# Designing a minibinder for a DUF2808 domain

Our target is a DUF2808 domain-containing protein from Merismopedia glauca.

Target sequence: MTGKRGIFIKSPRLLGAATTFNRAYTPGATYYFNVSIPENAEGSLKQITLTQVEGEDIKYRLDETEAFEGTHRDRGADLKPIEVANNPETRTISVTFSSPVPPGKTVTIGLSPTHNPMDGVYLFKVKVFPEGDNPQALELGVGRLHFYNR

Starting binder: MEKTVYILVKFKGEDTYELYEQTGDMQEFKLVLPEEIEEVLKSLKELLKENPGLEVAAISKISDFEDDEELRKKVEEELKKLNQ

Structure prediction before any mutation:
């Protein structure tokens, strides 16, 4: 028996979001989203989805998507292989871990836009899916990025 | 010395606070639980003691922001002050 029920007993937490460069229109930025999995989650992280709900569409180089333990300021081990999918109708990027991430880890997803969008507010709903049959998604909250003209 | 802006924010109707941090063009929004606010403020105070060249911009109370664009403009205002 796998014991995998498709739930988190204790919810992961969205810690925040970041961009390395917040100037509108400019290339070269990476957007980071940090999620922690509590030691008592009793579920392993299989998938994270990032759904843009505010701001203009952003185009990403999906093959440059990063996934790693820790945060962008204190990076640990890479969490590859991953599968990355983009649904432009829902503006959703899905990152699926080949090896589900066990409880007690912090996970960071890094997205690579082709360039930053126009100045404004950009909001991303973050959902997580545990490993298991018929997984039950949890919405963790909203990641925020702001972009500015000079 | 590169300056850092810290703003503690809460929007009306939200359970969480956000800690905005920007140094140069690097920007972060960290989600902060209500019970963590005192610890966050203590950590910022300790950071200022360890980094005397660091500047901390205004900490805005949560009821001051009705929407995201108001927050974005406030951050821009604080960054402009630091560049003067």
């Amino acid at each position: 028996m796998t014991g995998k029920r498709g739930i988190f007993i204790k919810s992961p937490r969205l810690l925040g979001a970041a961009t390395t460069f917040n100037r509108a229109y400019t290339p070269g930025a990476t957007y980071y989203f940090n999620v922690s999995i509590p030691e008592n989650a009793e579920g392993s992280l299989k998938q994270i989805t990032l759904t843009q709900v505010e701001g203009e569409d952003i185009k990403y180089r999906l093959d440059e998507t990063e996934a790693f333990e820790g945060t962008h300021r204190d990076r640990g081990a890479d969490l590859k292989p991953i599968e990355v999918a983009n649904n432009p109708e829902t503006r959703t990027i899905s990152v699926t871990f080949s090896s589900p991430v066990p409880p007690g880890k912090t996970v960071t997803i890094g997205l690579s836009p082709t360039h930053n969008p126009m100045d404004g507010v950009y909001l991303f709903k973050v959902k997580v899916f545990p490993e298991g049959d018929n997984p039950q998604a949890l919405e963790l909250g909203v990641g925020r990025l702001h972009f500015y003209n000079r | 010395m590169e300056k850092t802006v810290y703003i503690l924010v809460k929007f009306k109707g939200e359970d969480t606070y956000e800690l905005y941090e920007q140094t140069g063009d690097m920007q972060e929004f960290k989600l902060v639980l209500p019970e963590e606010i005192e610890e966050v403020l203590k950590s910022l105070k300790e950071l200022l003691k360890e980094n005397p060249g660091l500047e901390v911009a205004a900490i805005s109370k949560i009821s001051d922001f009705e929407d995201d664009e108001e927050l974005r403009k406030k951050v821009e205002e604080e960054l402009k002050k630091l560049n003067q």

Every structure and binding effect we discuss is inferred by computation, not observed in an experiment.

## The binder's strands and their neighbours

Round 1 brings two binder substitutions, E21K and L71H. Glu21 forms a salt bridge with target Arg73, and Leu71 rests against target His146. The modelled interaction gets much weaker, and no reliable pose emerges. Lysine may repel the arginine, though we cannot separate the two changes.

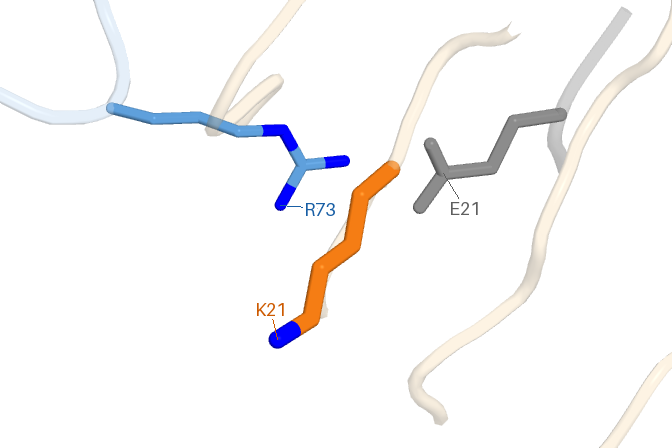
E21K overlaid on the earlier pose near Arg73, with the old side chain gray, the new one orange and target residues blue. Here and below, any dashes link polar atoms that lie close in one sampled model; some don't hold up in repeat predictions, and the text doesn't count them.

Round 2 tries E18Y and L31N. Glu18 pairs with target Arg144, while Leu31 touches target Leu14 and makes backbone hydrogen bonds with Arg13 and Leu15. The pair is predicted to improve binding, so both enter the running best. Tyr18 lies against Arg144, Asn31 keeps leucine's contacts, and both hydrogen-bond to the backbone of target Val142. Those added bonds plausibly secure this end of the interface.

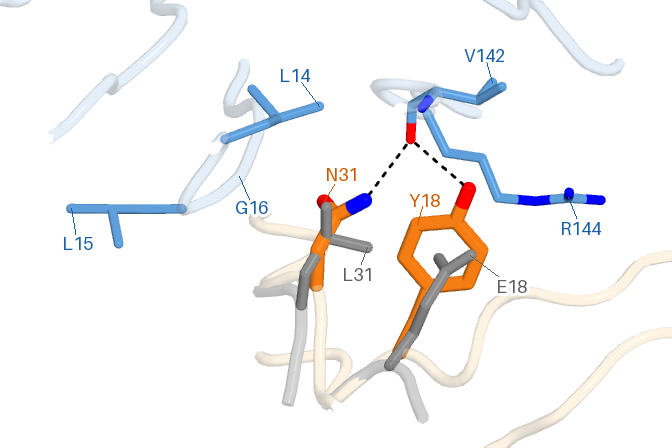
E18Y and L31N with target Leu14, Leu15, Val142 and Arg144.

Round 3 combines F29D and L33I. Phe29 pairs its backbone with target Ala17 and covers Arg144, Leu145 and His146; Leu33 leans on target Arg13. Predicted binding suffers badly, with no trustworthy pose. Trading a sheltered ring for a charge is a likely cost.

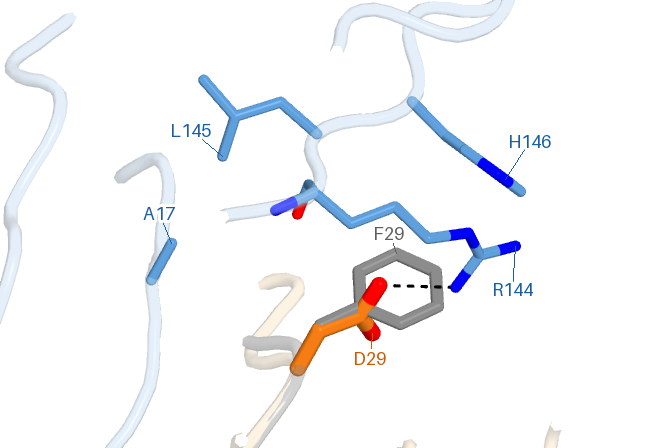
F29D with target Ala17, Arg144, Leu145 and His146.

In round 4 we have D25M and N31Y. Asp25 touches target Phe21, pairs backbones with Asn22 and forms a salt bridge with Arg23; Asn31 links target Leu15 and Val142. The modelled interaction gets far weaker, and the binder's placement is uncertain. Lost charge pairing or crowding could be responsible.

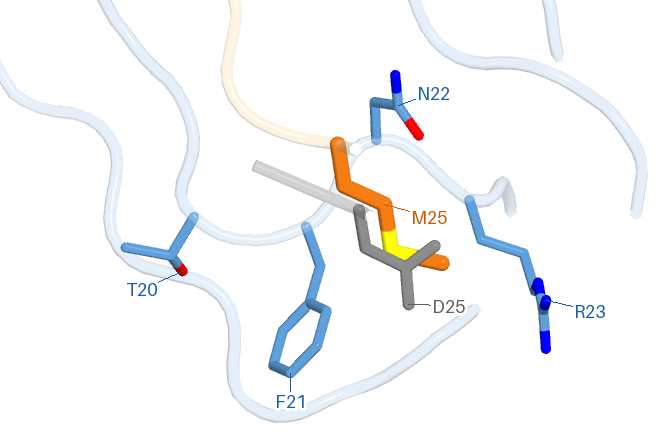
D25M beside target Thr20, Phe21, Asn22 and Arg23.

Round 5 replaces the same two residues, with the same partners, through D25E and N31E. This is predicted to impair binding. Glu25 preserves aspartate's contacts, while Glu31 gains a salt bridge to target Arg13 but releases Leu14 and Val142. The new charge pair apparently fails to cover those losses.

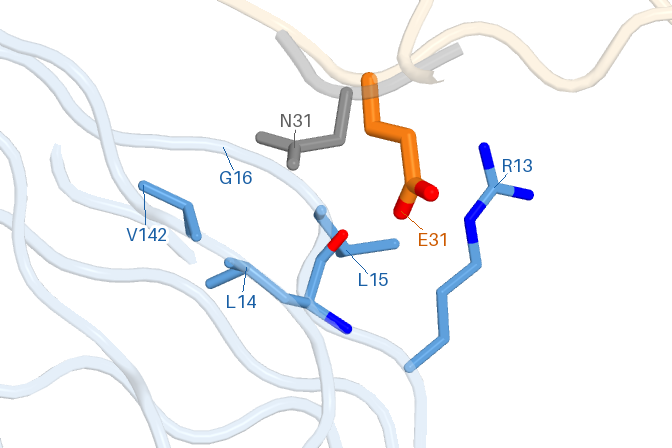
N31E with target Arg13, Leu14, Leu15 and Val142.

Round 6 introduces E28F and N31W. Glu28 touches target Ala18 and pairs with Arg73, and Asn31 bonds to target Val142. The modelled interaction weakens. Phe28 spreads across more of the target, and Trp31 keeps the Val142 bond while adding packing. Perhaps the lost salt bridge matters more than the extra surface.

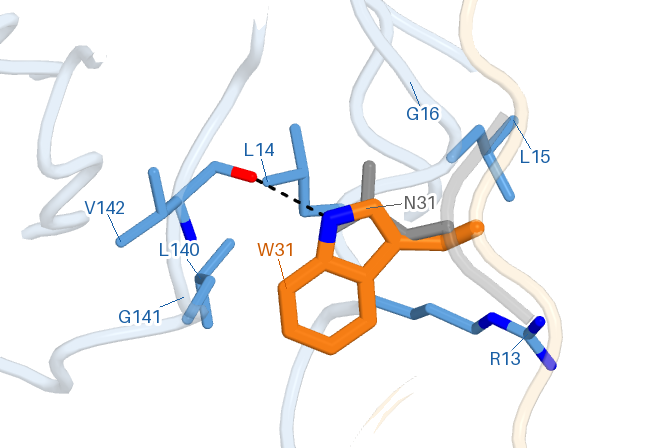
N31W with target Arg13, Leu14, Leu15, Gly141 and Val142.

Round 7 makes Y18M and L33I, where Tyr18 contacts target Val142 and Arg144, and Leu33 meets target Arg13. Predicted binding declines. Met18 still reaches Arg144, but Ile33 only grazes Arg13, and both hydrogen bonds to Val142 disappear, including the one from binder Asn31. That suggests tyrosine helps hold its neighbour in place.

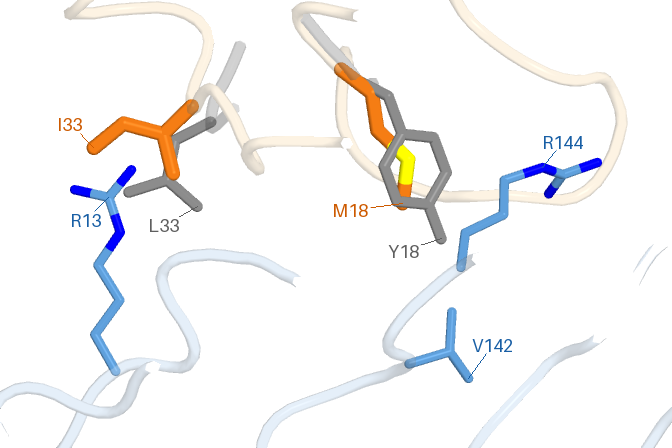
Y18M and L33I with target Arg13, Val142 and Arg144.

## Charged side chains around the interface

Round 8 takes E28G with E36I. These glutamates form salt bridges with target Arg73 and Arg13, respectively. The changes are predicted to impair binding severely, leaving no dependable pose. Removing two acids probably hurts, and flexible glycine may also loosen the strand.

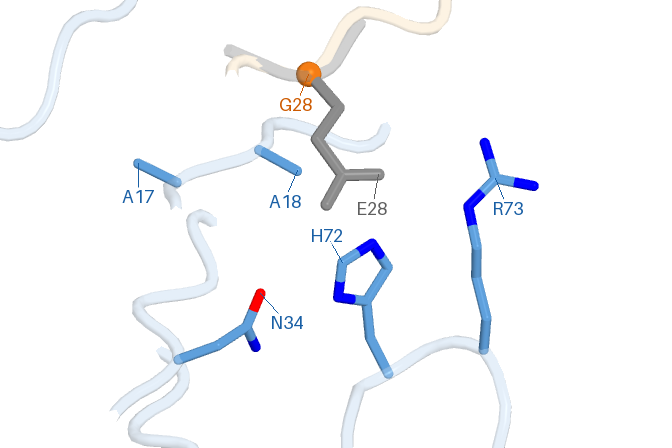
E28G with target Ala18, Asn34, His72 and Arg73.

For round 9, consider E21P and Q22Y. Glu21 pairs with target Arg73, while Gln22 just brushes target Asn22. The modelled interaction gets much weaker. Pro21 has no lasting contact, and Tyr22 remains marginal. Beyond the lost charge, proline lacks a backbone amide hydrogen and may distort the binder's second strand.

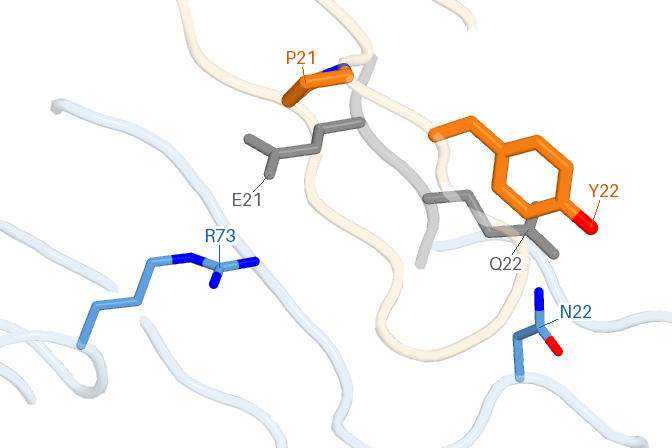
E21P and Q22Y with target Asn22 and Arg73.

Round 10 tests K61S in a loop and R72K in the second helix. Neither original residue steadily touches the target in the running best. Predicted binding is essentially unchanged, and neither substitution is kept. The replacements find no steady partner either, which probably explains the indifference.

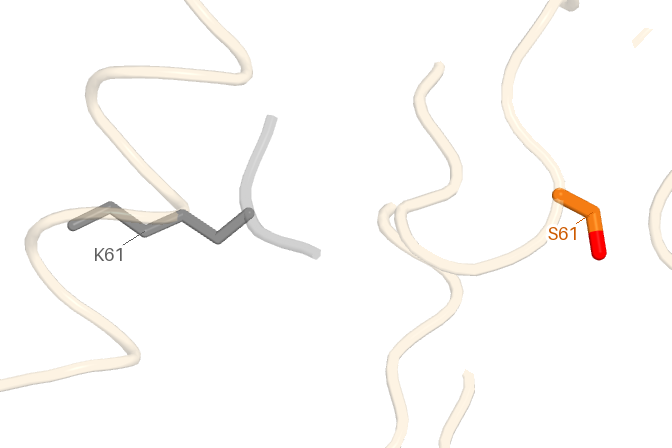
K61S, with the old binder overlaid on the new pose and no target residue close enough to draw.

Round 11 pairs F11M with E28H. Phe11 sits against target Arg144 and His146; Glu28 meets target Ala18 and Arg73. The modelled interaction gets weaker. Met11 retains only Arg144, and His28 exchanges the salt bridge for contacts with target His72 and Asn34. Either loss could account for the result.

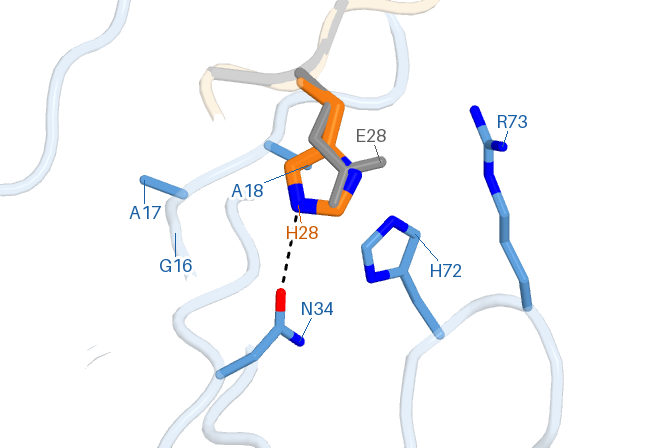
E28H with target Ala18, Asn34, His72 and Arg73.

Round 12 gives us E14L and E36L, at glutamates paired with target Arg144 and Arg13, respectively. Predicted binding falls sharply, and the complex has no convincing arrangement. Leucine cannot balance an arginine's charge, so the two missing salt bridges are the natural suspects.

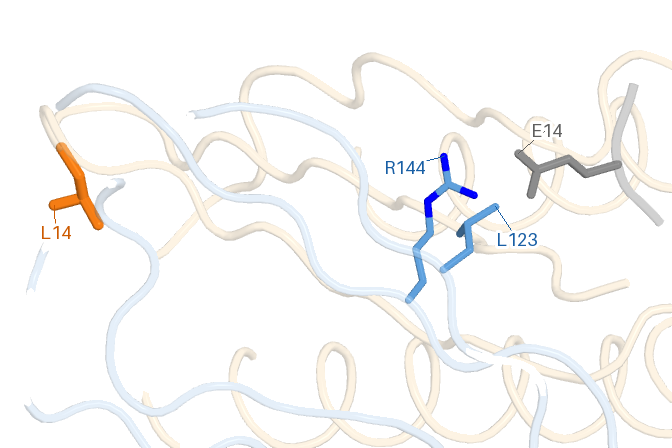
E14L overlaid on the earlier pose, with target Leu123 and Arg144.

## Along the pairing strand

Round 13 applies Q27L and L33M. Gln27 pairs backbones with target Thr19, touches Asn22 and His146, and hydrogen-bonds to the His146 backbone; Leu33 contacts target Arg13. The modelled interaction holds about level, and the running best stays. Leu27 keeps the strand pairing and much of the packing, while Met33 scarcely reaches Arg13. Glutamine's extra hydrogen bond therefore looks dispensable here.

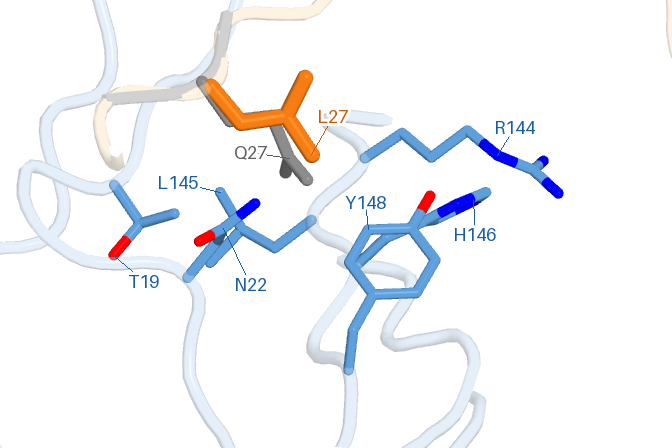
Q27L with target Thr19, Asn22 and His146.

Round 14 uses F11I and F29S, at two rings that both lie against target Arg144 and His146. These are predicted to impair binding. Ile11 touches Arg144, and Ser29 bonds to that residue's backbone while keeping the strand pairing, but both lose His146. Binder Tyr20 picks up contacts there, seemingly without making up the difference.

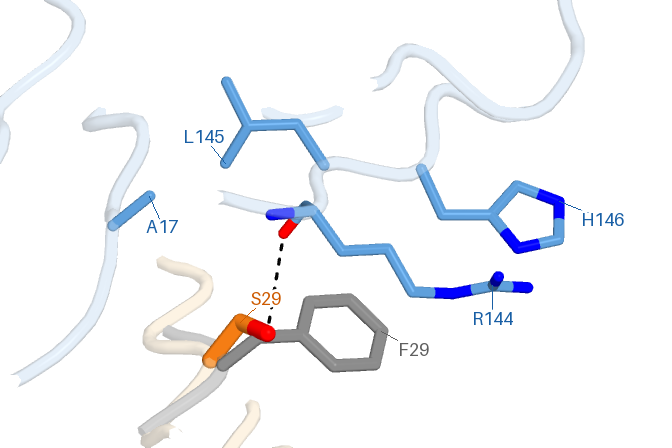
F29S with target Ala17, Arg144, Leu145 and His146.

Round 15 combines E28Y with N31W, replacing partners of target Arg73 and Val142. The modelled interaction becomes far weaker. Both rings pack broadly, and Tyr28 hydrogen-bonds to target Asn34, but the salt bridge is gone, probably at a cost. Only a hydroxyl separates this design from round 6, and the contacts do not clearly explain the larger drop.

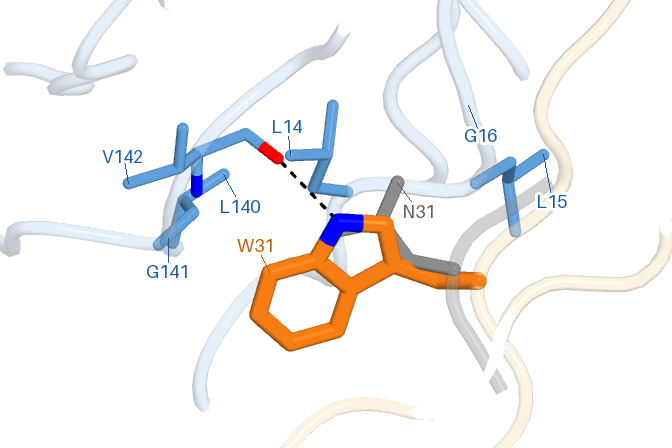
N31W with target Leu14, Leu15, Gly141 and Val142.

## The helices and the adjoining sheet

Round 16 makes E50S in the first helix and D68E in the second. Neither old residue holds a steady target contact in the running best. The modelled interaction gets stronger, and we carry both forward. Ser50 has no steady partner, but Glu68 settles against target Val121, His146 and Tyr148. Binder Arg72 also meets Tyr148, and binder Glu28 bonds to target His72. Glutamate's longer reach is a plausible cause, although it is never tested alone.

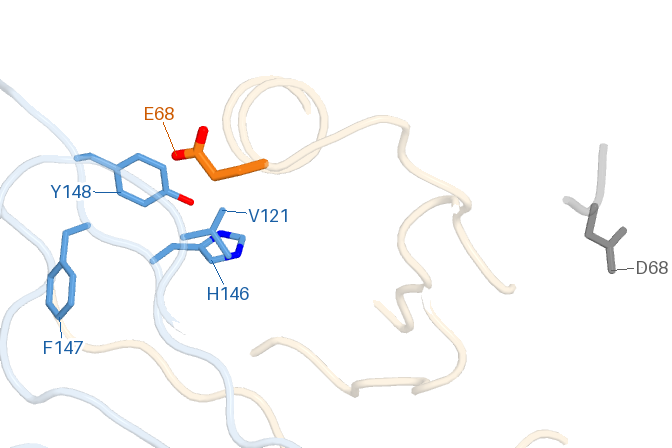
D68E with target Val121, His146 and Tyr148, the old binder overlaid on the new pose.

Round 17 tries E28W and F29K. Glu28 now engages target Ala18, His72 and Arg73, while Phe29 covers target Arg144 through His146. The pair is predicted to impair binding. Trp28 packs widely and bonds to target Asn34, but cannot form the salt bridge. The Lys29 side chain keeps only Arg144, so reduced packing and neighbouring positive charges may contribute too.

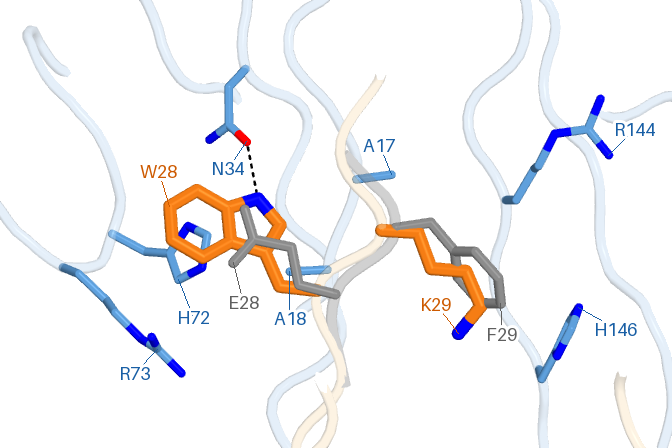
E28W and F29K with target Asn34, His72, Arg73, Arg144 and His146.

Round 18 brings D25Y and F29W. Asp25 adjoins target Phe21 and Asn22, and Phe29 lies over target Arg144 through His146. The modelled interaction weakens. Both replacements preserve the old contacts; Tyr25 adds packing with target Arg23, and Trp29 bonds to the Arg144 backbone. The contacts alone leave this result unexplained.

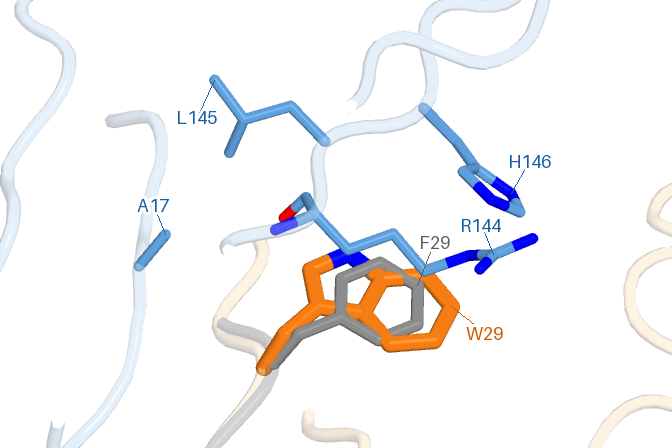
F29W with target Ala17, Arg144, Leu145 and His146.

Round 19 introduces G24D and L71F, at residues that lightly touch target Asn22 and His146, respectively. Predicted binding worsens. Asp24 finds no steady partner, although Phe71 makes fuller contact with His146. The loop may need glycine's flexibility, or the ring may crowd the helix, but the contacts do not settle it.

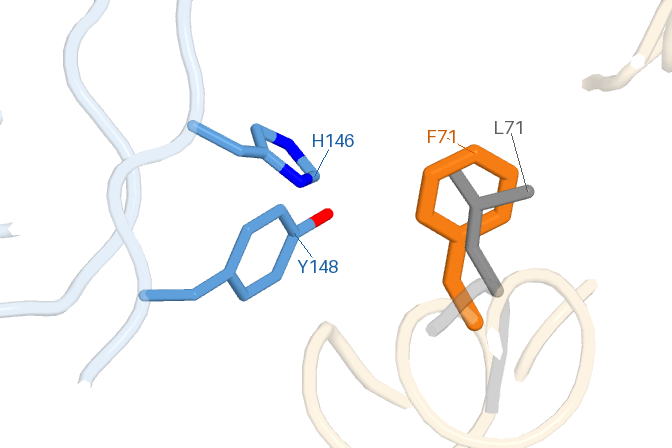
L71F with target His146 and Tyr148.

## The whole interface

The overall best is the design from round 16, carrying E18Y, L31N, E50S and D68E. Its modelled interaction is much stronger than that of the starting binder, and its interface is predicted with confidence.

Final binder: MEKTVYILVKFKGEDTYYLYEQTGDMQEFKNVLPEEIEEVLKSLKELLKSNPGLEVAAISKISDFEDEEELRKKVEEELKKLNQ

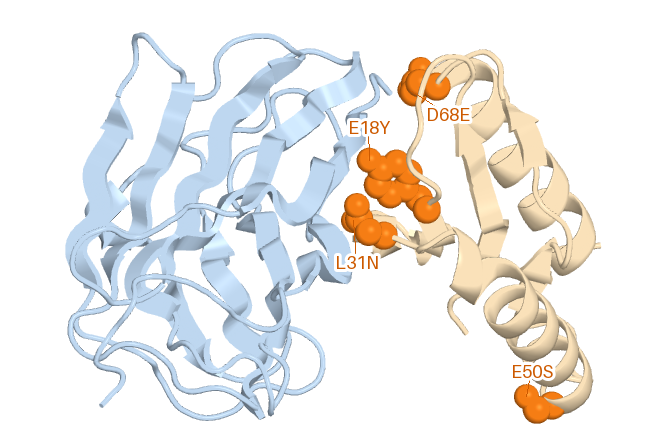
The final complex, with the target pale blue, the binder pale orange and side chains that differ from the start as orange spheres.

So what does this target want? The predictions favor a binder strand whose positions 27, 29 and 31 pair with the backbone of target Thr19, Ala17 and Leu15. Around it, they favor phenylalanines at binder positions 11 and 29 over target Arg144 and His146, and hydrogen-bond donors, Tyr18 and Asn31, directed at target Val142. On the second helix, binder Glu68 has the reach to meet target Val121, His146 and Tyr148.

They also favor acids facing the target's arginines: binder Glu14 for Arg144, Glu21 and Glu28 for Arg73, and Glu36 for Arg13. Binder positions 27, 33, 61 and 72 appear to tolerate some change.

Because substitutions come in pairs, each individual preference is an inference. Together, the predictions argue against removing those acids, putting proline or glycine in the strands, placing a charge at position 29, or loading positions 28 and 31 with large rings, even when those rings touch more of the target.